# Nanobody variants against Porphyromonas HigA

The target is the putative killer suppression protein HigA from Porphyromonas.

Target sequence: MIIEFDNSTIRKTCSSVANAVKAHGKIRADKLFLRLAQIKAANTEDEFKYLPGRFHQLKGSRIGQWSCSLDGNWRLIFRVELRDDGSYAVIIEVIDYH

Starting nanobody, numbered sequentially along the chain: QVQLVESGGGLVQPGGSLRLSCAASGFTISKAVLGWYRQAPGKQRELVARFVFNQGPYYADSVKGRFTISGDNAKNTVYLQMNSLKPEDTAVYYCNAIRYGGGGTFPTYDYWGQGTQVTVSS

Predicted complex (target, then binder):
Amino acid sequence: MIIEFDNSTIRKTCSSVANAVKAHGKIRADKLFLRLAQIKAANTEDEFKYLPGRFHQLKGSRIGQWSCSLDGNWRLIFRVELRDDGSYAVIIEVIDYH
Amino acid sequence: QVQLVESGGGLVQPGGSLRLSCAASGFTISKAVLGWYRQAPGKQRELVARFVFNQGPYYADSVKGRFTISGDNAKNTVYLQMNSLKPEDTAVYYCNAIRYGGGGTFPTYDYWGQGTQVTVSS
């Protein structure tokens, strides 16, 4: 899938290793980049069900969004958009989900 | 620079075995999402197997139980062991890597080898 970023905050965090480490520390940043690589490697949403990282679809106010684990209770939130030129994964945020 | 070089393809009889190798340079395979893809003439490229260190491998249903993907950090090499080969396994096999560590910028880069031909025929 093609990776996009929903907002300038998450785009800046993911723009370099240094920015991600500054925002989240090394362990969480390493997981974040692994999750981004897994999402990029996937061709369809169905593939997420087979990936390590507790990928699952969210409900309620977050319907249409996906969650996957980083470290501890921290999650990466993203959505998938089907567009004329392919599937896009739009990265939304890194949150502490308790 | 980053390079992936496949080897080990060839002609084999049905039921035979081959081991494909993908030698990586310019990055460490332990910091990448690794994959084997294949493309038969006139068909779309399809995922065969995916591998990330410290995680379980993934296999396409068509090769499950017959193919095994693995990595050797010391040699910086990815392998595909192909057993019980069938004529439908005939394709060009490509190694793929998506780096997620080691000082790269995002979005992460896709890297592809040149491919190696596998032909299964009697």
């Amino acid at each position: 899938m093609i990776i996009e970023f929903d907002n300038s905050t998450i785009r800046k965090t993911c723009s370099s290793v240094a920015n991600a480490v500054k925002a989240h520390g090394k362990i969480r940043a390493d997981k974040l980049f692994l999750r981004l690589a897994q999402i990029k490697a996937a061709n369809t949403e169905d593939e997420f069900k087979y990936l390590p990282g507790r990928f699952h679809q969210l409900k309620g106010s977050r319907i249409g969004q996906w969650s996957c684990s980083l470290d501890g209770n921290w999650r990466l939130i993203f959505r998938v958009e089907l567009r004329d030129d392919g599937s896009y994964a739009v990265i939304i945020e890194v949150i502490d989900y308790h | 620079q980053v390079q992936l070089v496949e080897s080990g393809g060839g002609l084999v009889q049905p039921g035979g075995s081959l081991r494909l190798s993908c030698a990586a340079s310019g990055f460490t395979i332990s910091k990448a999402v690794l994959g084997w893809y294949r493309q038969a003439p006139g068909k779309q490229r399809e995922l065969v197997a995916r591998f990330v260190f410290n995680q379980g491998p993934y296999y396409a249903d068509s090769v499950k139980g017959r193919f095994t993907i693995s990595g050797d950090n010391a040699k910086n090499t990815v392998y595909l062991q192909m057993n019980s080969l069938k004529p439908e396994d005939t394709a060009v096999y490509y190694c793929n890597a998506i780096r997620y560590g080691g000082g790269g910028t995002f979005p992460t880069y896709d890297y592809w080898g040149q491919g190696t031909q596998v032909t299964v025929s009697s």

All structures and shifts in binding described here are computed, not measured.

## V33A

In CDR1 of the binder, Val33 packs against Ala37 on a target helix. With alanine in its place, modelled binding drops sharply. The variant has no reliable placement on the target, which suggests that the starting interface depends on the bulk of valine here.

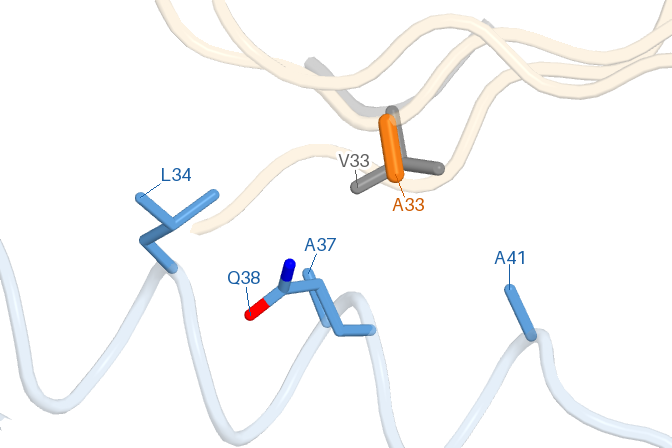
V33A near target Leu34, Ala37, Gln38 and Ala41, with the old side chain gray, the new one orange and target residues blue. Each close-up shows one of several predicted models, with close polar atoms joined by dashes; the text goes by what most predictions agree on, which may be fewer bonds.

## K31S/Y58F

Neither Lys31 in CDR1 nor Tyr58 in CDR2 makes a steady contact with the target. The K31S/Y58F variant is predicted to leave the nanobody less able to bind. Ser31 remains out of contact, while Phe58 packs on target Tyr50 and binder Val52 reaches target Leu34. These added contacts do not explain the loss.

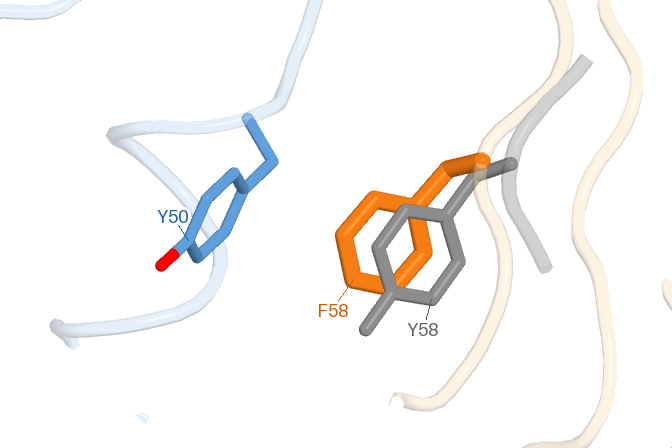
Y58F beside target Tyr50.

## R50Y/G104Y

Arg50 in CDR2 forms a salt bridge with target Glu47, packs on Ala41 and hydrogen-bonds to its backbone. Gly104 in CDR3 grazes target Val17. With R50Y/G104Y applied, predicted binding is greatly reduced, and no dependable pose emerges. Tyrosine cannot replace arginine's charge, and a ring at 104 may crowd the loop, so either change could be responsible.

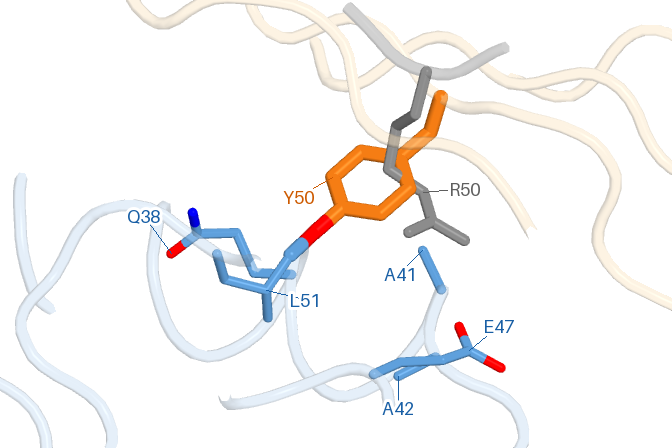
R50Y near target Gln38, Ala41, Ala42, Glu47 and Leu51.

## I98F/Y100L

Both residues are in CDR3: Ile98 packs on target Ala37, Lys40 and Ala41, and Tyr100 on Phe33, Leu34 and Ala37. Against the starting design, I98F/Y100L lowers predicted affinity substantially. The pose becomes uncertain. Phenylalanine may be too large to fit against the helix, while leucine gives up a broad aromatic face.

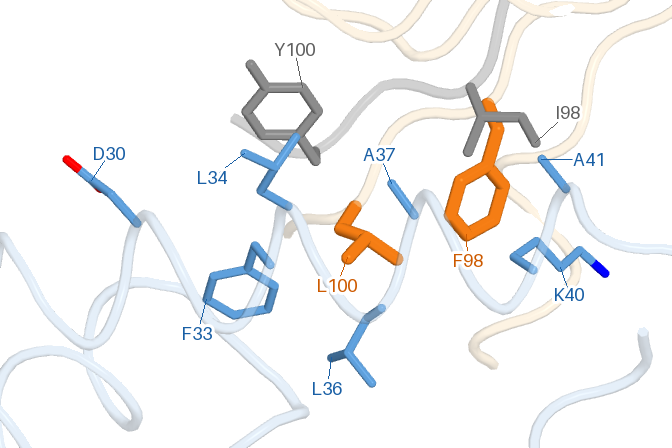
I98F and Y100L near target Asp30, Phe33, Leu34, Leu36, Ala37, Lys40 and Ala41.

## K31L/D110T

Binder Lys31 has no steady partner, and Asp110 in CDR3 only brushes target Lys40. When both are changed, modelled binding falls steeply, leaving no well-defined complex. Such sparse contacts explain little, although losing a negative charge near Lys40 may contribute.

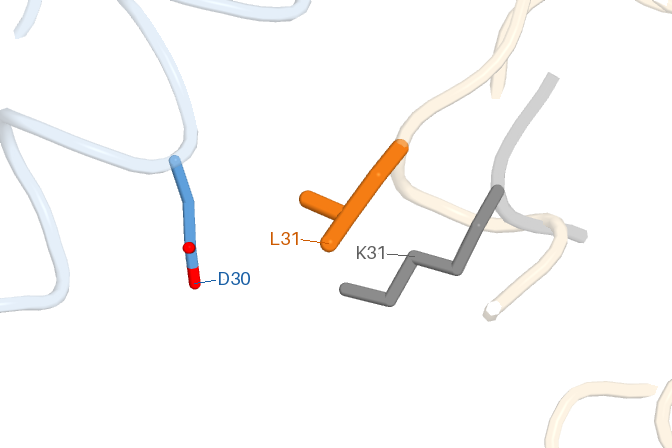
K31L near target Asp30.

## Q55E/I98V

Gln55 in CDR2 hydrogen-bonds to target Gln38 and packs on Pro52, while Ile98 rests on target Ala37, Lys40 and Ala41. The Q55E/I98V variant is expected to bind better, and becomes the best design so far.

Glu55 still packs on Pro52 and now forms salt bridges with the target's Lys31 and Arg35. The smaller Val98 keeps all of isoleucine's partners. Binder Val52 also packs on target Leu34, and Gly104 makes a backbone hydrogen bond with target Val17. Charge pairing is a plausible source of the gain, but neither change is tested alone.

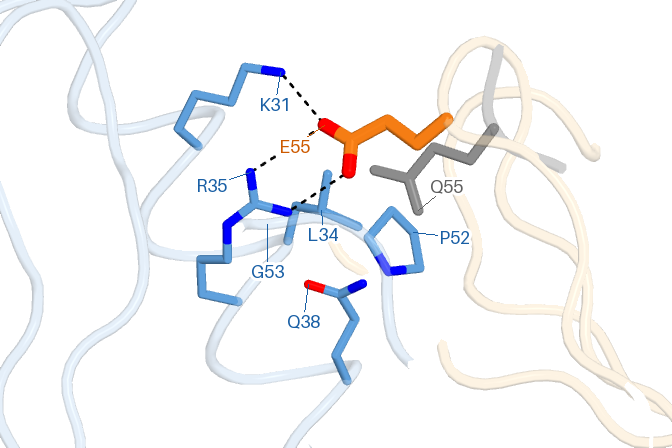
Q55E near target Lys31, Leu34, Arg35, Gln38, Pro52 and Gly53.

## V33A/T105G/T108L

Binder Val33 now packs on target Ala37 and Gln38. In CDR3, Thr105 lightly touches target Ser15, Ser16, Val17 and Phe33, and Thr108 grazes Lys40. With V33A/T105G/T108L applied, predicted binding is enhanced, and all three changes are carried forward.

Ala33 keeps valine's partners, Gly105 also brushes target Cys14, and Leu108 packs on target Leu36 and Lys40. Binder Lys31 pairs with target Asp30 but sits close to the like charge of Lys26. Binder Val52 gains target Gln38, while Tyr100 leaves Leu34 and Ala37 and Gly104 loses its hydrogen bond. Leucine's nonpolar surface and glycine's flexibility may help CDR3 settle. V33A alone was predicted to be very damaging, so its effect appears to depend on the surrounding residues.

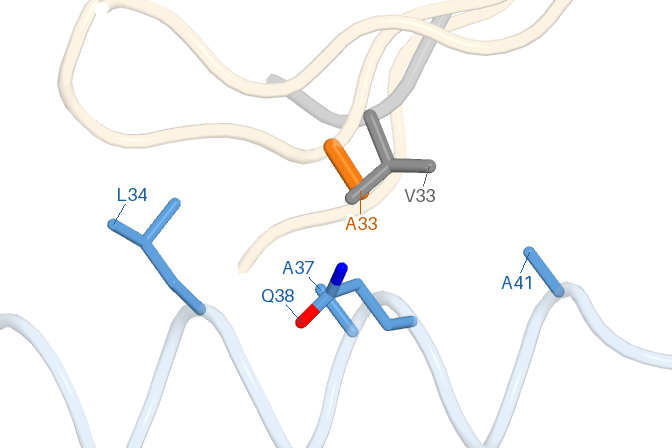
V33A near target Leu34, Ala37, Gln38 and Ala41.

## Y100L

Binder Tyr100 now lies against target Val17 and Phe33. With the best design so far as the baseline, Y100L greatly lowers predicted affinity. Leu100 holds on to Phe33 but loses Val17. This single change suggests that hydrophobicity is not enough, and that tyrosine's longer, flatter side chain is needed to span both residues.

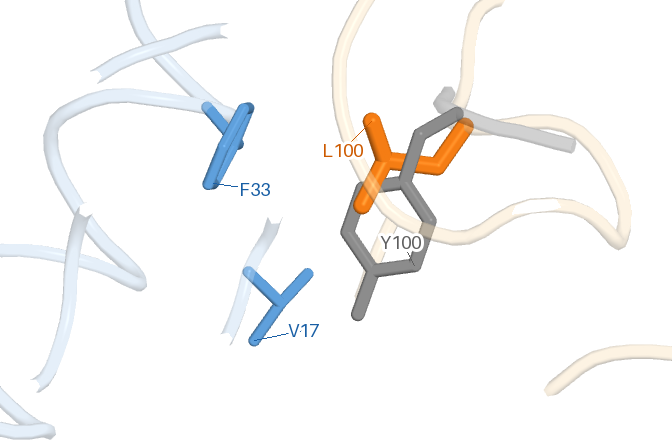
Y100L beside target Val17 and Phe33.

## E55Q/G104H

Binder Glu55 pairs with the target's Lys31 and Arg35 and packs on Pro52, while Gly104 skims the target's Ser15 to Val17. With glutamine and histidine in their places, modelled binding drops heavily and the binder finds no reliable pose. Neutral glutamine cannot form the salt bridges, but histidine may also disturb CDR3, so the charge alone cannot be blamed.

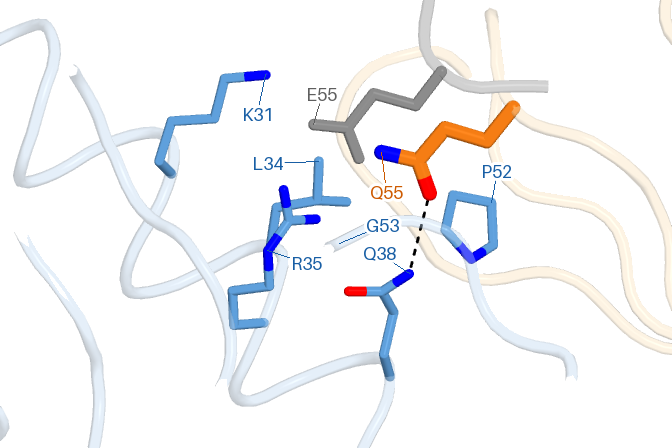
E55Q near target Lys31, Leu34, Arg35, Gln38, Pro52 and Gly53.

## V98D

Binder Val98 packs on target Ala37 and Lys40. The V98D variant is predicted to be far less able to bind, and its placement is uncertain. Although Lys40 is positively charged, this site probably offers mostly nonpolar surface, where a carboxylate would shed water with little compensation.

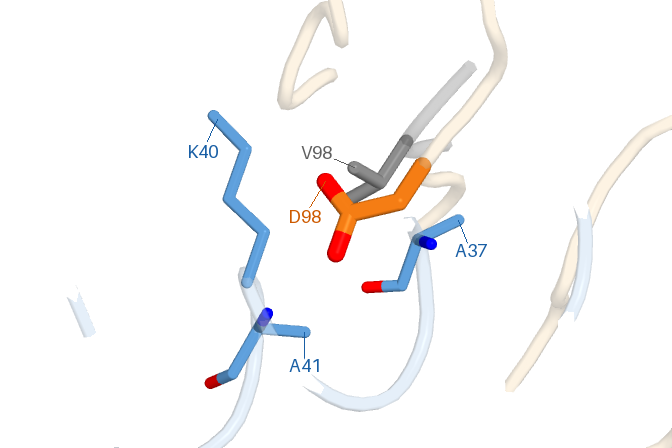
V98D near target Ala37, Lys40 and Ala41.

## K31S/A33V/G105P

Binder Lys31 lies between target Asp30 and Lys26, Ala33 packs on target Ala37 and Gln38, and Gly105 brushes target Cys14 to Val17 and Phe33. With K31S/A33V/G105P applied, predicted binding is much reduced.

Ser31 has no steady contact, Val33 adds target Leu34, and Pro105 grazes only Ser15. Binder Tyr37 gains a hydrogen bond to the target's Ala41 backbone, and Pro107 packs on Phe33. However, Phe106 loses its backbone hydrogen bond with target Cys14, and Asp110 its salt bridge with Lys40. Proline may force CDR3 into a less suitable shape, though its effect is not isolated.

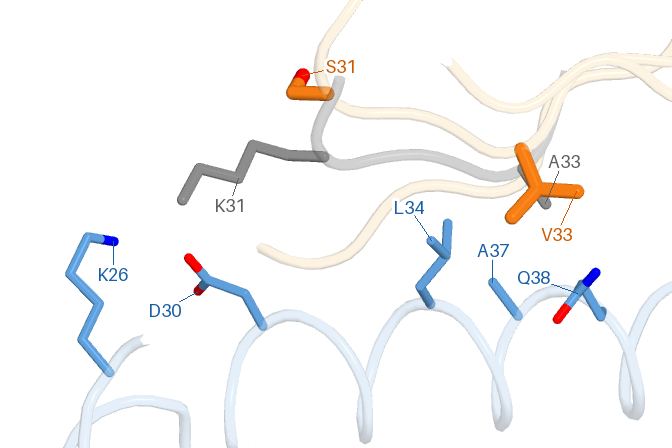
A33V and K31S near target Lys26, Asp30, Leu34, Ala37 and Gln38.

## L108F/Y109N

Binder Leu108 packs on target Leu36 and Lys40, and neighbouring Tyr109 just touches Lys40. Relative to the best design so far, L108F/Y109N lowers computed affinity by a wide margin. Phe108 keeps only Lys40, and Asn109 has no steady contact. The bonds from binder Phe106 to target Cys14 and from binder Lys31 to target Asp30 also disappear. A poorly fitting ring at 108 or lost support from Tyr109 could displace the loop.

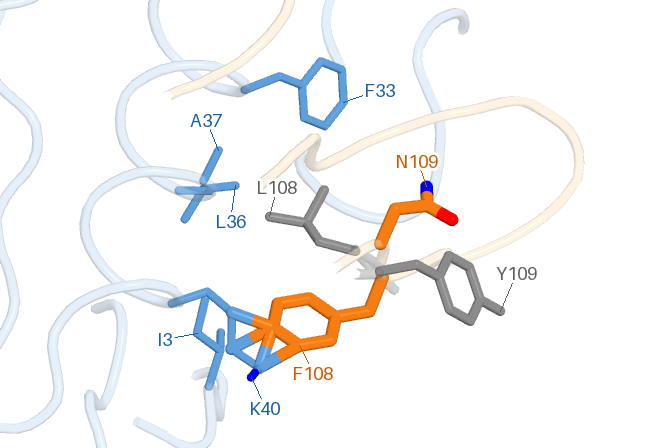
L108F and Y109N near target Ile3, Phe33, Leu36, Ala37 and Lys40.

## G104Q

Binder Gly104 makes only glancing contact with target Ser15, Ser16 and Val17. With glutamine there, modelled binding falls sharply. Gln104 grazes the same residues, so the contacts do not explain the result. The loop may need a backbone shape that glycine adopts most easily, which would also fit the poor predictions for variants with tyrosine or histidine here.

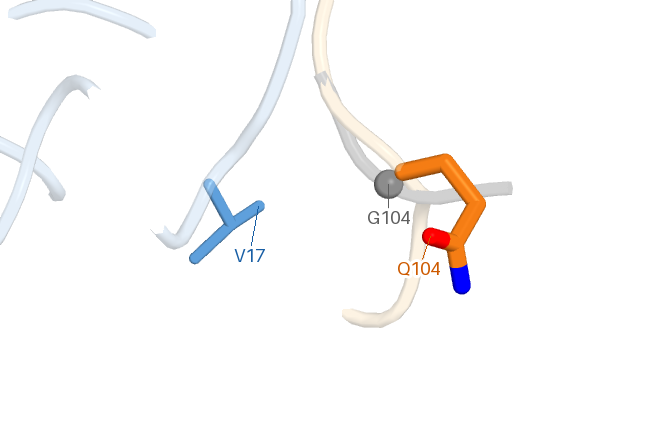
G104Q beside target Val17.

## K31S

Binder Lys31 forms a salt bridge with target Asp30 while lying close to target Lys26. The K31S variant is predicted to leave the nanobody better able to bind, and becomes the best design so far.

Ser31 only brushes target Leu34. Relief of repulsion from Lys26 may outweigh the lost salt bridge. The earlier variants containing K31S carried other changes, which may have masked a benefit, and in the starting design this lysine had no steady target contact to begin with.

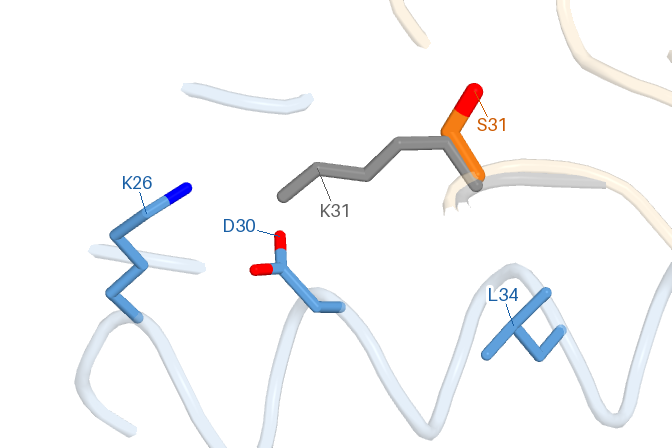
K31S near target Lys26, Asp30 and Leu34.

## Y58F/Y100L

Binder Tyr58 packs on target Tyr50, and binder Tyr100 on target Val17 and Phe33. With Y58F/Y100L applied, expected binding is greatly reduced.

The binder shifts: Phe58 loses steady contact and Leu100 keeps only Phe33. Binder Ala33 and Arg50 no longer pack on the target's Ala37, Gln38 and Ala41, although Gly104 regains its hydrogen bond with Val17 and Asp110 packs on Lys40. Given its earlier effect alone, Y100L could account for much of the loss.

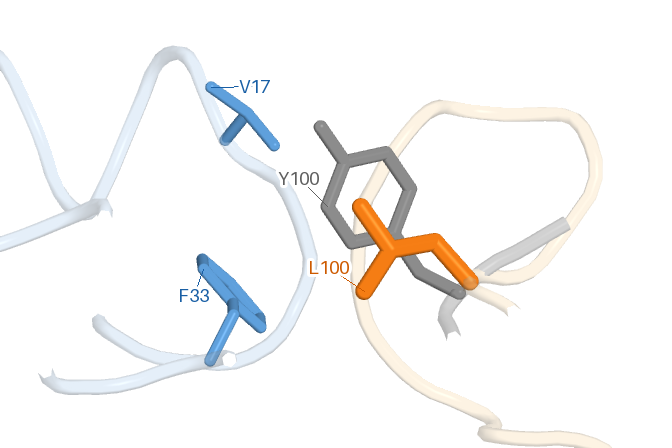
Y100L beside target Val17 and Phe33.

## Y58F/Y100L/G102D

The same two tyrosines are changed along with Gly102, a CDR3 residue with no steady target contact. Against the best design so far, Y58F/Y100L/G102D lowers predicted affinity severely.

Phe58 moves onto target Leu51 and Pro52, Leu100 again keeps only Phe33, and Asp102 finds no partner. Binder Phe53 and Asp110 gain packing on target Leu34 and Lys40 respectively, but Ala33 and Arg50 again lose theirs. The new contacts apparently cannot make up for those lost.

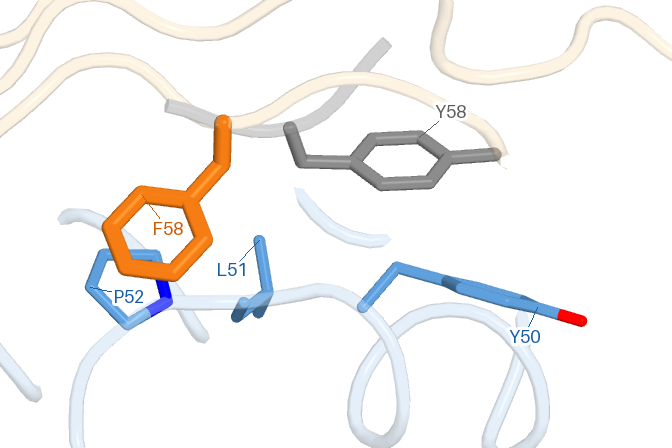
Y58F near target Tyr50, Leu51 and Pro52.

## Y58F/Y100L/P107G

Here the two tyrosine changes are joined by one at Pro107 in CDR3, which has no steady target contact. Modelled binding drops steeply, and no trustworthy pose remains. Replacing rigid proline with glycine may loosen a loop already deprived of Tyr100, but the effects cannot be separated.

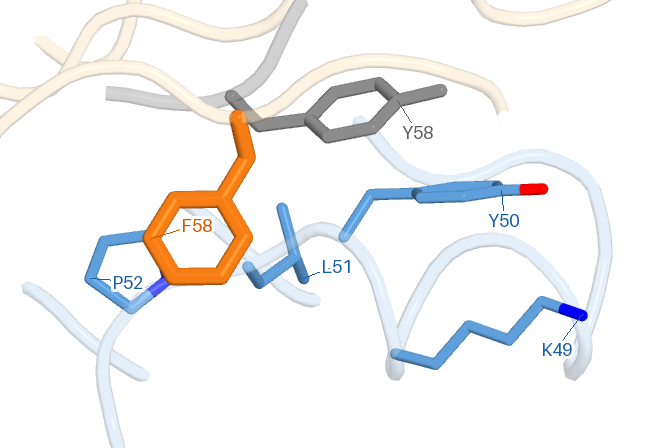
Y58F near target Lys49, Tyr50, Leu51 and Pro52.

## What the predictions favor

The best design overall carries K31S/V33A/Q55E/I98V/T105G/T108L. It is predicted to bind far better than the starting nanobody, with a confidently modelled interface.

Final sequence: QVQLVESGGGLVQPGGSLRLSCAASGFTISSAALGWYRQAPGKQRELVARFVFNEGPYYADSVKGRFTISGDNAKNTVYLQMNSLKPEDTAVYYCNAVRYGGGGGFPLYDYWGQGTQVTVSS

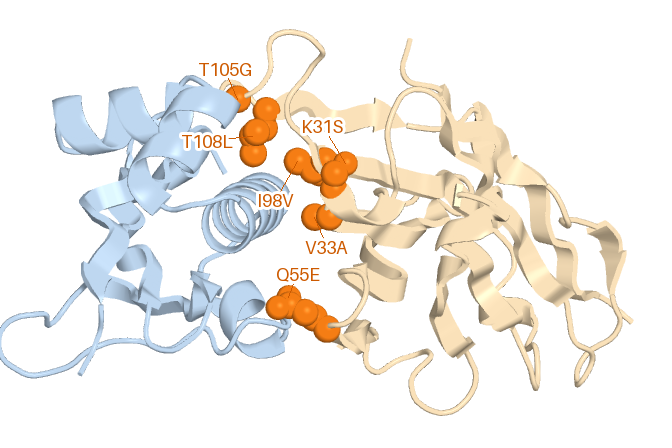
The final complex, with the target pale blue, the binder pale orange and side chains that differ from the start shown as orange spheres.

The predictions favor compact nonpolar side chains against the target helix running from Phe33 to Ala41, supplied by binder Ala33, Val52, Val98 and Leu108. Alanine at 33 is favored only in the context of the other changes. Aromatic residues flank this core: binder Tyr100 spans target Val17 and Phe33, Tyr58 meets target Tyr50, and Phe106 packs on target Ile3 and Phe5 while bonding to the Cys14 backbone.

Complementary charges complete the interface. Binder Arg50 pairs with target Glu47, Glu55 with target Lys31 and Arg35, and Asp110 with target Lys40. Binder position 31, near target Lys26, does better with a small neutral serine than with lysine.

The clearest things to avoid, each supported by a single change, are aspartate at 98, leucine at 100 and glutamine in place of Gly104. Evidence from combined changes also argues, less firmly, against other bulky residues at 104, proline at 105, phenylalanine at 98 or 108, and removing the charges at 50, 55 or 110.